Client: How does a binder cover a site where greasy helical side chains lie beside a run of acidic ones, which are costly to pull out of water? My target is an RNA polymerase sigma factor from Alphaproteobacteria.

Its sequence is: MAAKADWEAALRGDRAAFQAIVTPHLKELFEAARRELQYRVAIGDLGPDDLAPEELAGEVLIRAWQDRHRRPPGVGTRAWLLALLFRVVDDIVRREARFRNLARVSLEAPVPAEPVYDDDESF

The starting design, an 86-residue minibinder, is: SEEEYKAAKKMRREAMAVIFKAIKKVKAIKKAGGEDEEKKIAEVKKELLESLQEIQKKYLEKSGEVDFEIVASHRTVPAKMLEIFL

Modelled complex:
Amino acid sequence: MAAKADWEAALRGDRAAFQAIVTPHLKELFEAARRELQYRVAIGDLGPDDLAPEELAGEVLIRAWQDRHRRPPGVGTRAWLLALLFRVVDDIVRREARFRNLARVSLEAPVPAEPVYDDDESF
Amino acid sequence: SEEEYKAAKKMRREAMAVIFKAIKKVKAIKKAGGEDEEKKIAEVKKELLESLQEIQKKYLEKSGEVDFEIVASHRTVPAKMLEIFL
């Protein structure tokens, strides 16, 4: 199978190779994202309208592209995308809470401190 | 404002839905192959851009003047997806 060769091309910036690597896993990624969002809504981390599975899957795919050179040896694409899903949903929950706090603070108080925890470029 | 934040989230959600629909269409076109593959892909991209423009216009009309920072924030995720996949 050409998955190793595709990863080498993706590391060089070949977007078509990256697409070929992740596309077979998209259905499973969406299903996992849906289940995780259902859980996060159930425990109160997110409201039911805060995030759709497409948005979460998109953030995971963006993270996978940005961090493609950090995929650990021996970790297949499927396992890596699922591991990223859990890290990305945690980051999104924190970002949603911070975004809500910034909006509230700007109505009530002096300019808030710089948002230190927003370290990806999703803006 | 809270209203602008909610509108921007809805705009992002709708944008991501049409982007993934386009990704799926391009995947199907590439799987089928054929001599007109590039033309079919270009048509999907054109339809996608028209859909994104309609979504943006819809939310501009609801929000009145659009806060540039809110629009830029909610464009970042869809823009990165377009750059990577389309």

Consultant: It has to address both kinds of chemistry. The target's nonpolar residues here include F18, V22, F30, L61, I62 and W65, and its acids include D49, D50, E54, E55 and E59. The binder faces them with helices 1 and 3. All the structures and effects on binding we discuss are computed, with none measured.

Client: What does K9Y+R12E do in the binder's helix 1?

Consultant: It is expected to hurt badly. In the starting design, binder K9 forms salt bridges with target D50 and E96, and binder R12 forms one with target E55. The variant has no reliably predicted binding position. Removing positive charges and adding a negative one probably suits this acidic patch poorly, though neither change can be blamed alone.

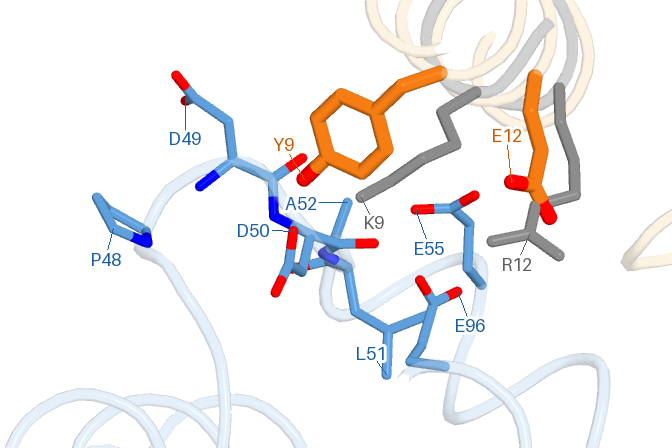
K9Y+R12E overlaid on the earlier pose, with old side chains gray, new ones orange and target residues, including D50, E55 and E96, blue. The close-ups each come from a single predicted structure, whose polar contacts are dashed; the text follows the consensus of the predictions, so the two can differ.

Client: What about Y5N, near the start of that helix?

Consultant: The modelled interface deteriorates. Binder Y5 hydrogen-bonds to target E96 and rests against target F99, whereas asparagine only grazes F99. Binder K9 also stops packing against target D50. The shorter side chain seems unable to span the gap.

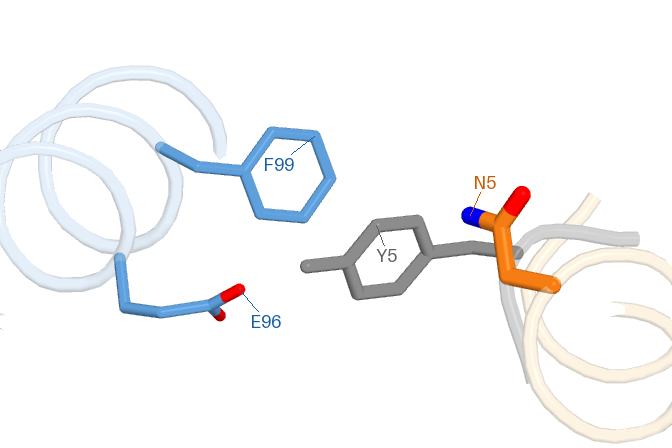
Binder Y5N beside target E96 and F99.

Client: And F20L, farther along helix 1?

Consultant: That is predicted to be very harmful. Binder F20 lies against target F30, E54, A57, G58 and L61, and with leucine the binder cannot be placed with confidence. Small residues such as alanine and glycine leave room on a helix surface, which a broad ring plausibly fills better than a branched chain.

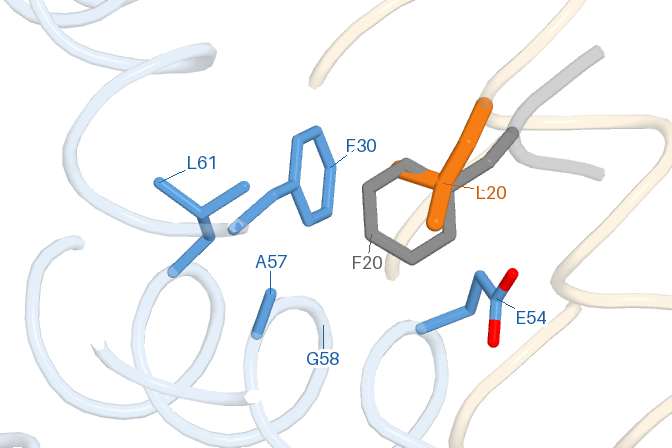
Binder F20L among target F30, E54, A57, G58 and L61.

Client: How does F85Q fare, at the end of helix 3?

Consultant: It is far inferior by the score. The binder's F85 nestles against target Q19, V22 and L61, while the glutamine variant yields no dependable complex. A polar amide is probably a poor substitute on this largely nonpolar surface.

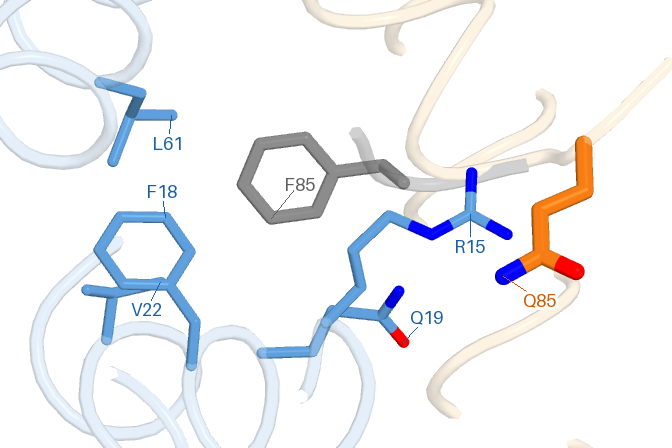
Binder F85Q overlaid on the earlier pose, near target Q19, V22 and L61.

Client: Back in helix 1, what happens with R13L?

Consultant: The modelled interface deteriorates sharply. Binder R13 hydrogen-bonds to the backbone of target D49, lies along D49, A52 and E55, and pairs its charge with E55. Leucine can provide neither polar interaction, which may be why the binder's placement becomes uncertain.

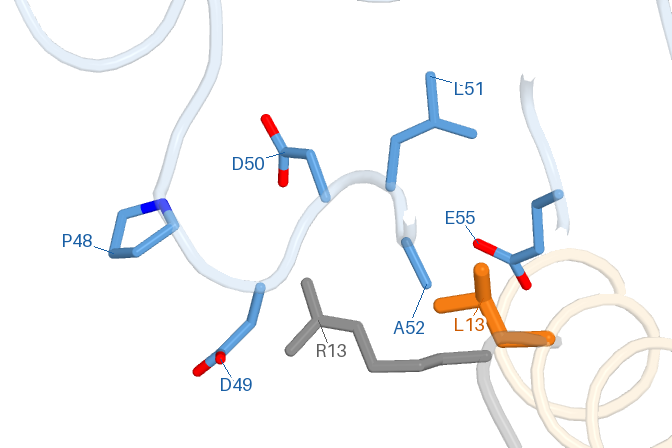
Binder R13L with target D49, A52, E55 and their neighbors.

Client: Suppose the variant is R13K+I84V, touching helices 1 and 3?

Consultant: The pair is predicted to be harmless, with no real gain, so the starting design stays the best design so far. Binder K13 still meets target A52 and E55, but without arginine's hydrogen bond or salt bridge. Binder V84 keeps isoleucine's contacts with target F18 and W65 and its backbone hydrogen bond to Q19, losing I62. Preserving charge at one position and nonpolar character at the other appears sufficient.

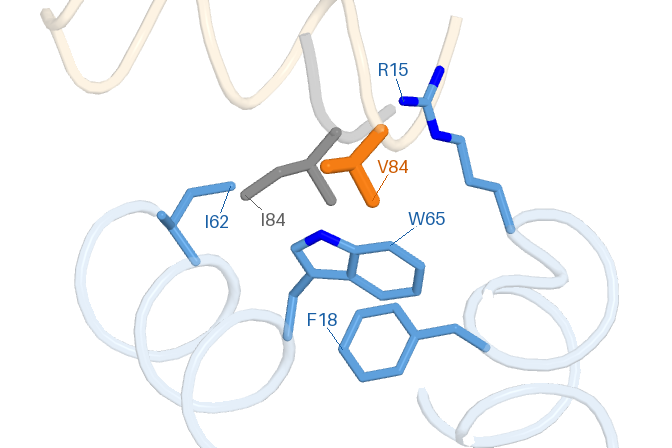
Binder I84V with target R15, F18, I62 and W65.

Client: What does K80R do in helix 3?

Consultant: It is expected to hurt. Lysine and arginine both lean on target I62 and carry the same charge, so the contacts do not explain the loss.

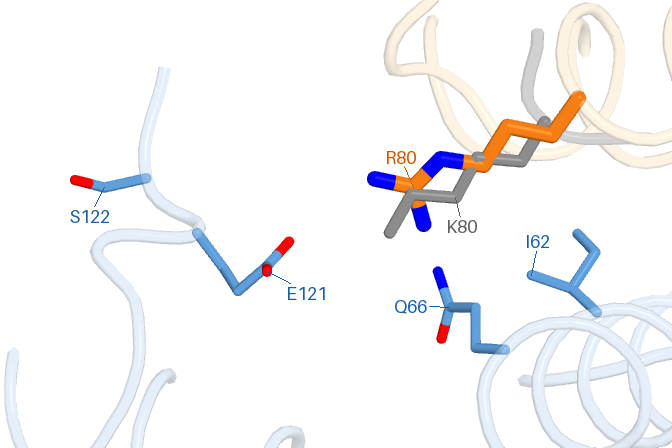
Binder K80R near target I62, Q66, E121 and S122.

Client: And K27I, in helix 1?

Consultant: The modelled interface improves, and this variant becomes the best design so far. Binder residue 27 touches target T23 both before and after. Isoleucine may offer the threonine's methyl group a firmer nonpolar partner, without bringing a charge to the interface.

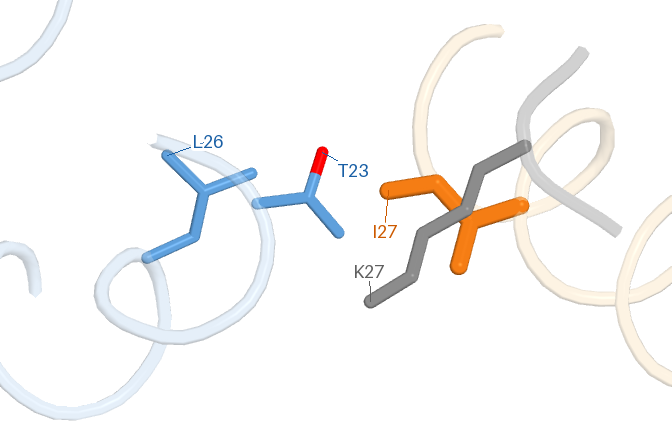
Binder K27I beside target T23 and L26.

Client: With K27I carried forward, what does Y5R do?

Consultant: It is inferior by the score. Binder Y5 lies against target E96 and F99 and hydrogen-bonds to E96, but arginine hardly reaches E96. An opposite charge nearby does not guarantee a salt bridge, and losing the ring's contacts probably costs something here.

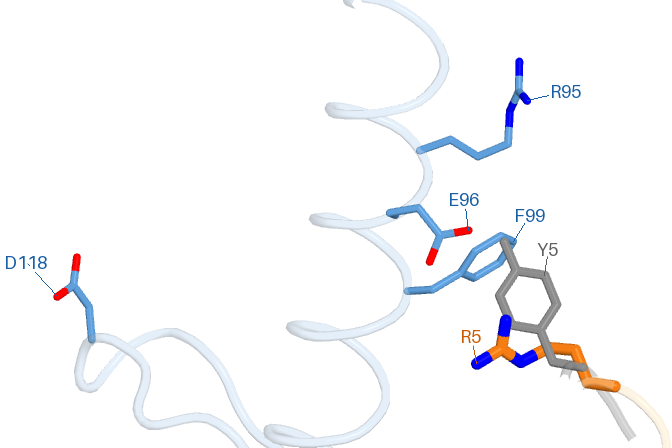
Binder Y5R with target R95, E96, F99 and D118.

Client: What about Q56G, in the binder's helix 2?

Consultant: It is predicted to be neutral and is not kept. Neither residue makes a lasting contact with the target. Glycine often destabilizes helices, but no clear penalty appears here.

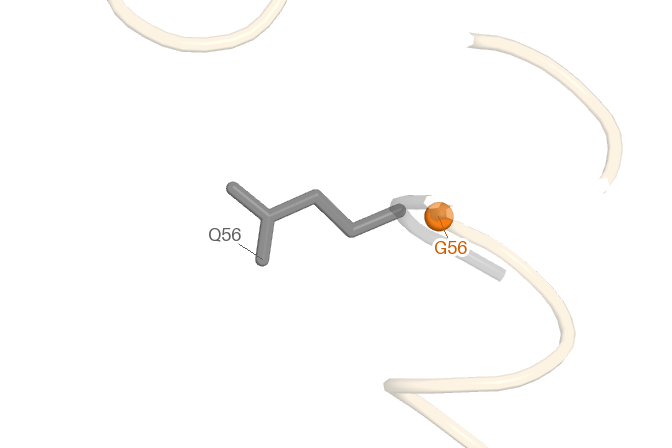
Binder Q56G, with no target residue near enough to draw.

Client: How does R13N+V77K compare, in helices 1 and 3?

Consultant: That combination is predicted to be harmful. Binder R13 reaches target D49, A52 and E55, whereas asparagine holds only A52, hydrogen-bonding to its backbone. Binder K77 retains valine's contacts with target E59 and I62 and adds a salt bridge to E59, but it also approaches the positive target R95. Lost reach and charge at 13, repulsion at 77, or both could outweigh the new bridge.

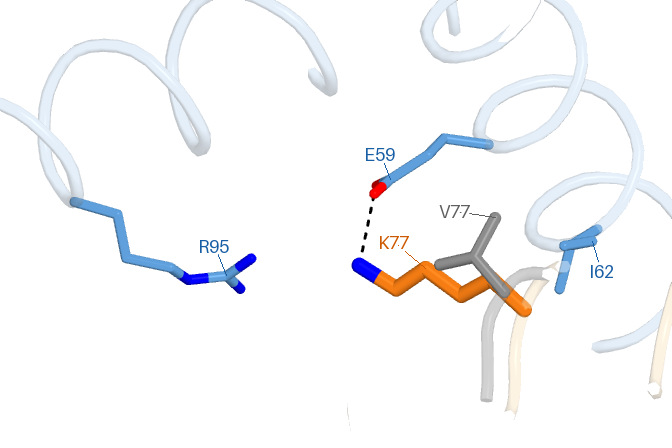
Binder V77K among target E59, I62 and R95.

Client: What is the prediction for K30L, in helix 1?

Consultant: It is expected to hurt a great deal. Binder K30 only brushes target Q19, and leucine has no persistent target contact. So small a difference in contacts does not account for so large an effect.

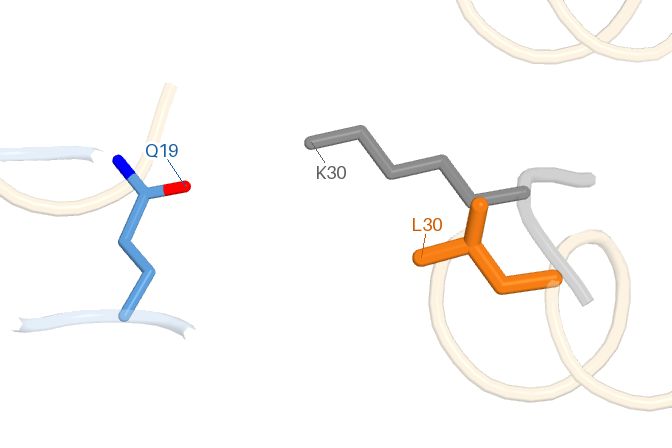
Binder K30L near target Q19.

Client: And K80W, in helix 3?

Consultant: The modelled interface deteriorates severely. Binder K80 rests on target I62, but with tryptophan no trustworthy arrangement emerges. Since arginine also loses ground, this spot may suit a slender, flexible chain better than one ending in a broad, flat group.

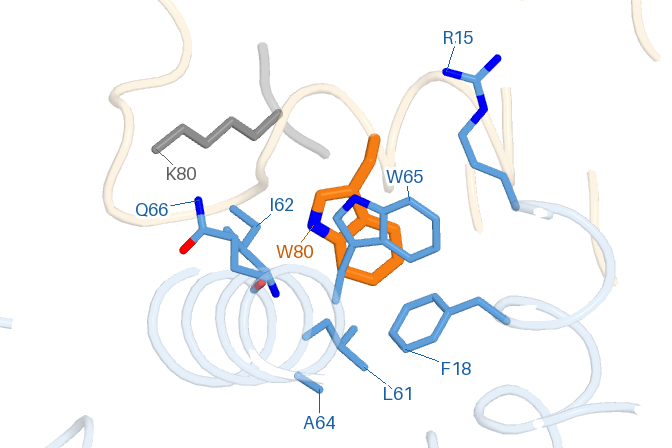
Binder K80W overlaid on the earlier pose, near target I62, W65 and Q66.

Client: What does F20L do now that the binder carries K27I?

Consultant: It is again far inferior by the score. The binder's ring covers target F30, E54, G58 and L61 in the best design so far, and leucine once more leaves the docking unresolved. That supports the idea that size and shape matter here, beyond simple greasiness.

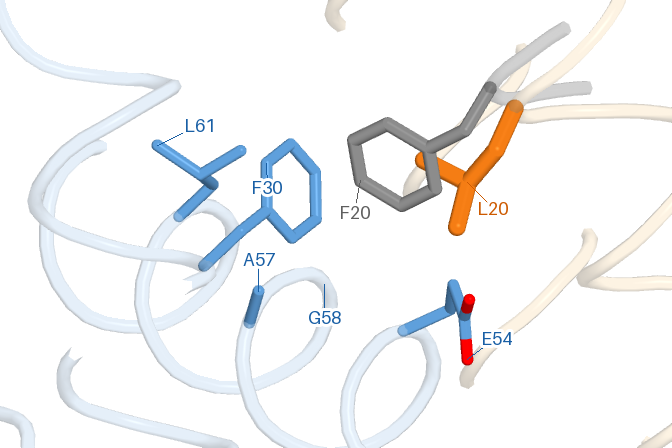
Binder F20L with target F30, E54, A57, G58 and L61.

Client: What about Y5R+S73E, in helices 1 and 3?

Consultant: Together they are expected to help, and both enter the best design so far. Binder R5 gives up tyrosine's contacts with target E96 and F99, and neither serine nor glutamate at binder position 73 steadily touches the target. A salt bridge between binder R12 and target E59 also disappears. Because Y5R alone is inferior on the same background, S73E appears to make the difference, at least alongside R5. The contacts do not reveal how.

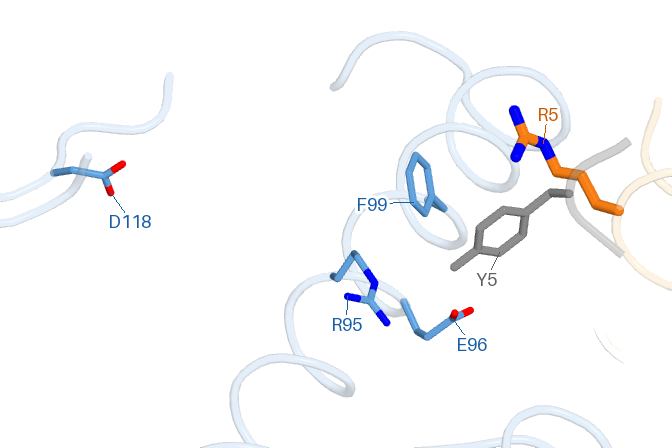
Binder Y5R shown with target R95, E96, F99 and D118.

Client: On that background, what does V77M do in helix 3?

Consultant: It is superior by the score and is kept. Binder V77 touches target E59 and I62, while methionine touches E55 and I62. Its longer, flexible chain may fit along the target helix more closely, without the charge that lysine brings near target R95.

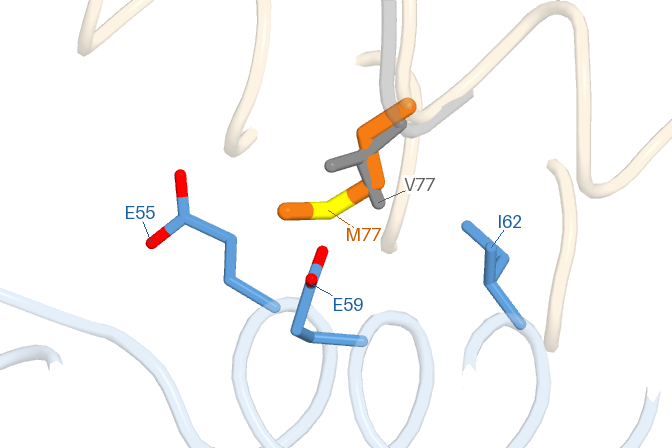
Binder V77M beside target E55, E59 and I62.

Client: Which design comes out best overall?

Consultant: The one carrying Y5R+K27I+S73E+V77M. It is far superior to the start by the score, and its interface is predicted with confidence.

Its sequence is: SEEERKAAKKMRREAMAVIFKAIKKVIAIKKAGGEDEEKKIAEVKKELLESLQEIQKKYLEKSGEVDFEIVAEHRTMPAKMLEIFL

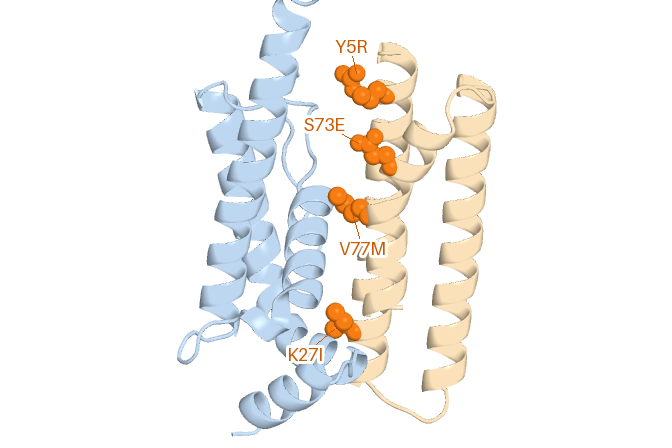
The whole final complex, with the target pale blue, the binder pale orange and the side chains of Y5R+K27I+S73E+V77M as orange spheres.

Client: So what does this target want from a binder?

Consultant: The predictions favor a nonpolar core with positive charge beside it. In the core, they favor aromatic rings at binder F20, over target F30, A57, G58 and L61, and at binder F85, against target Q19, V22 and L61. Binder M81 covers target G58, L61 and I62, while binder I84 meets target F18, I62 and W65. Valine is tolerated at 84 alongside R13K. Backbone hydrogen bonds link binder E83 and I84 to target R15 and Q19, respectively.

Around target E55, they favor long, positive side chains at binder positions 12 and 13, with binder M16 lying across target E54 and E55. Nearer the edges, they prefer isoleucine at binder position 27 against target T23, and methionine at 77 and lysine at 80 against target I62. Binder K30 and the pairing of R5 with E73 are favored too, for reasons the contacts leave open.

They argue against leucine in place of the ring at binder position 20, a polar amide at 85, bulkier groups at 80, and stripping positive charge from the face that meets the target's acids.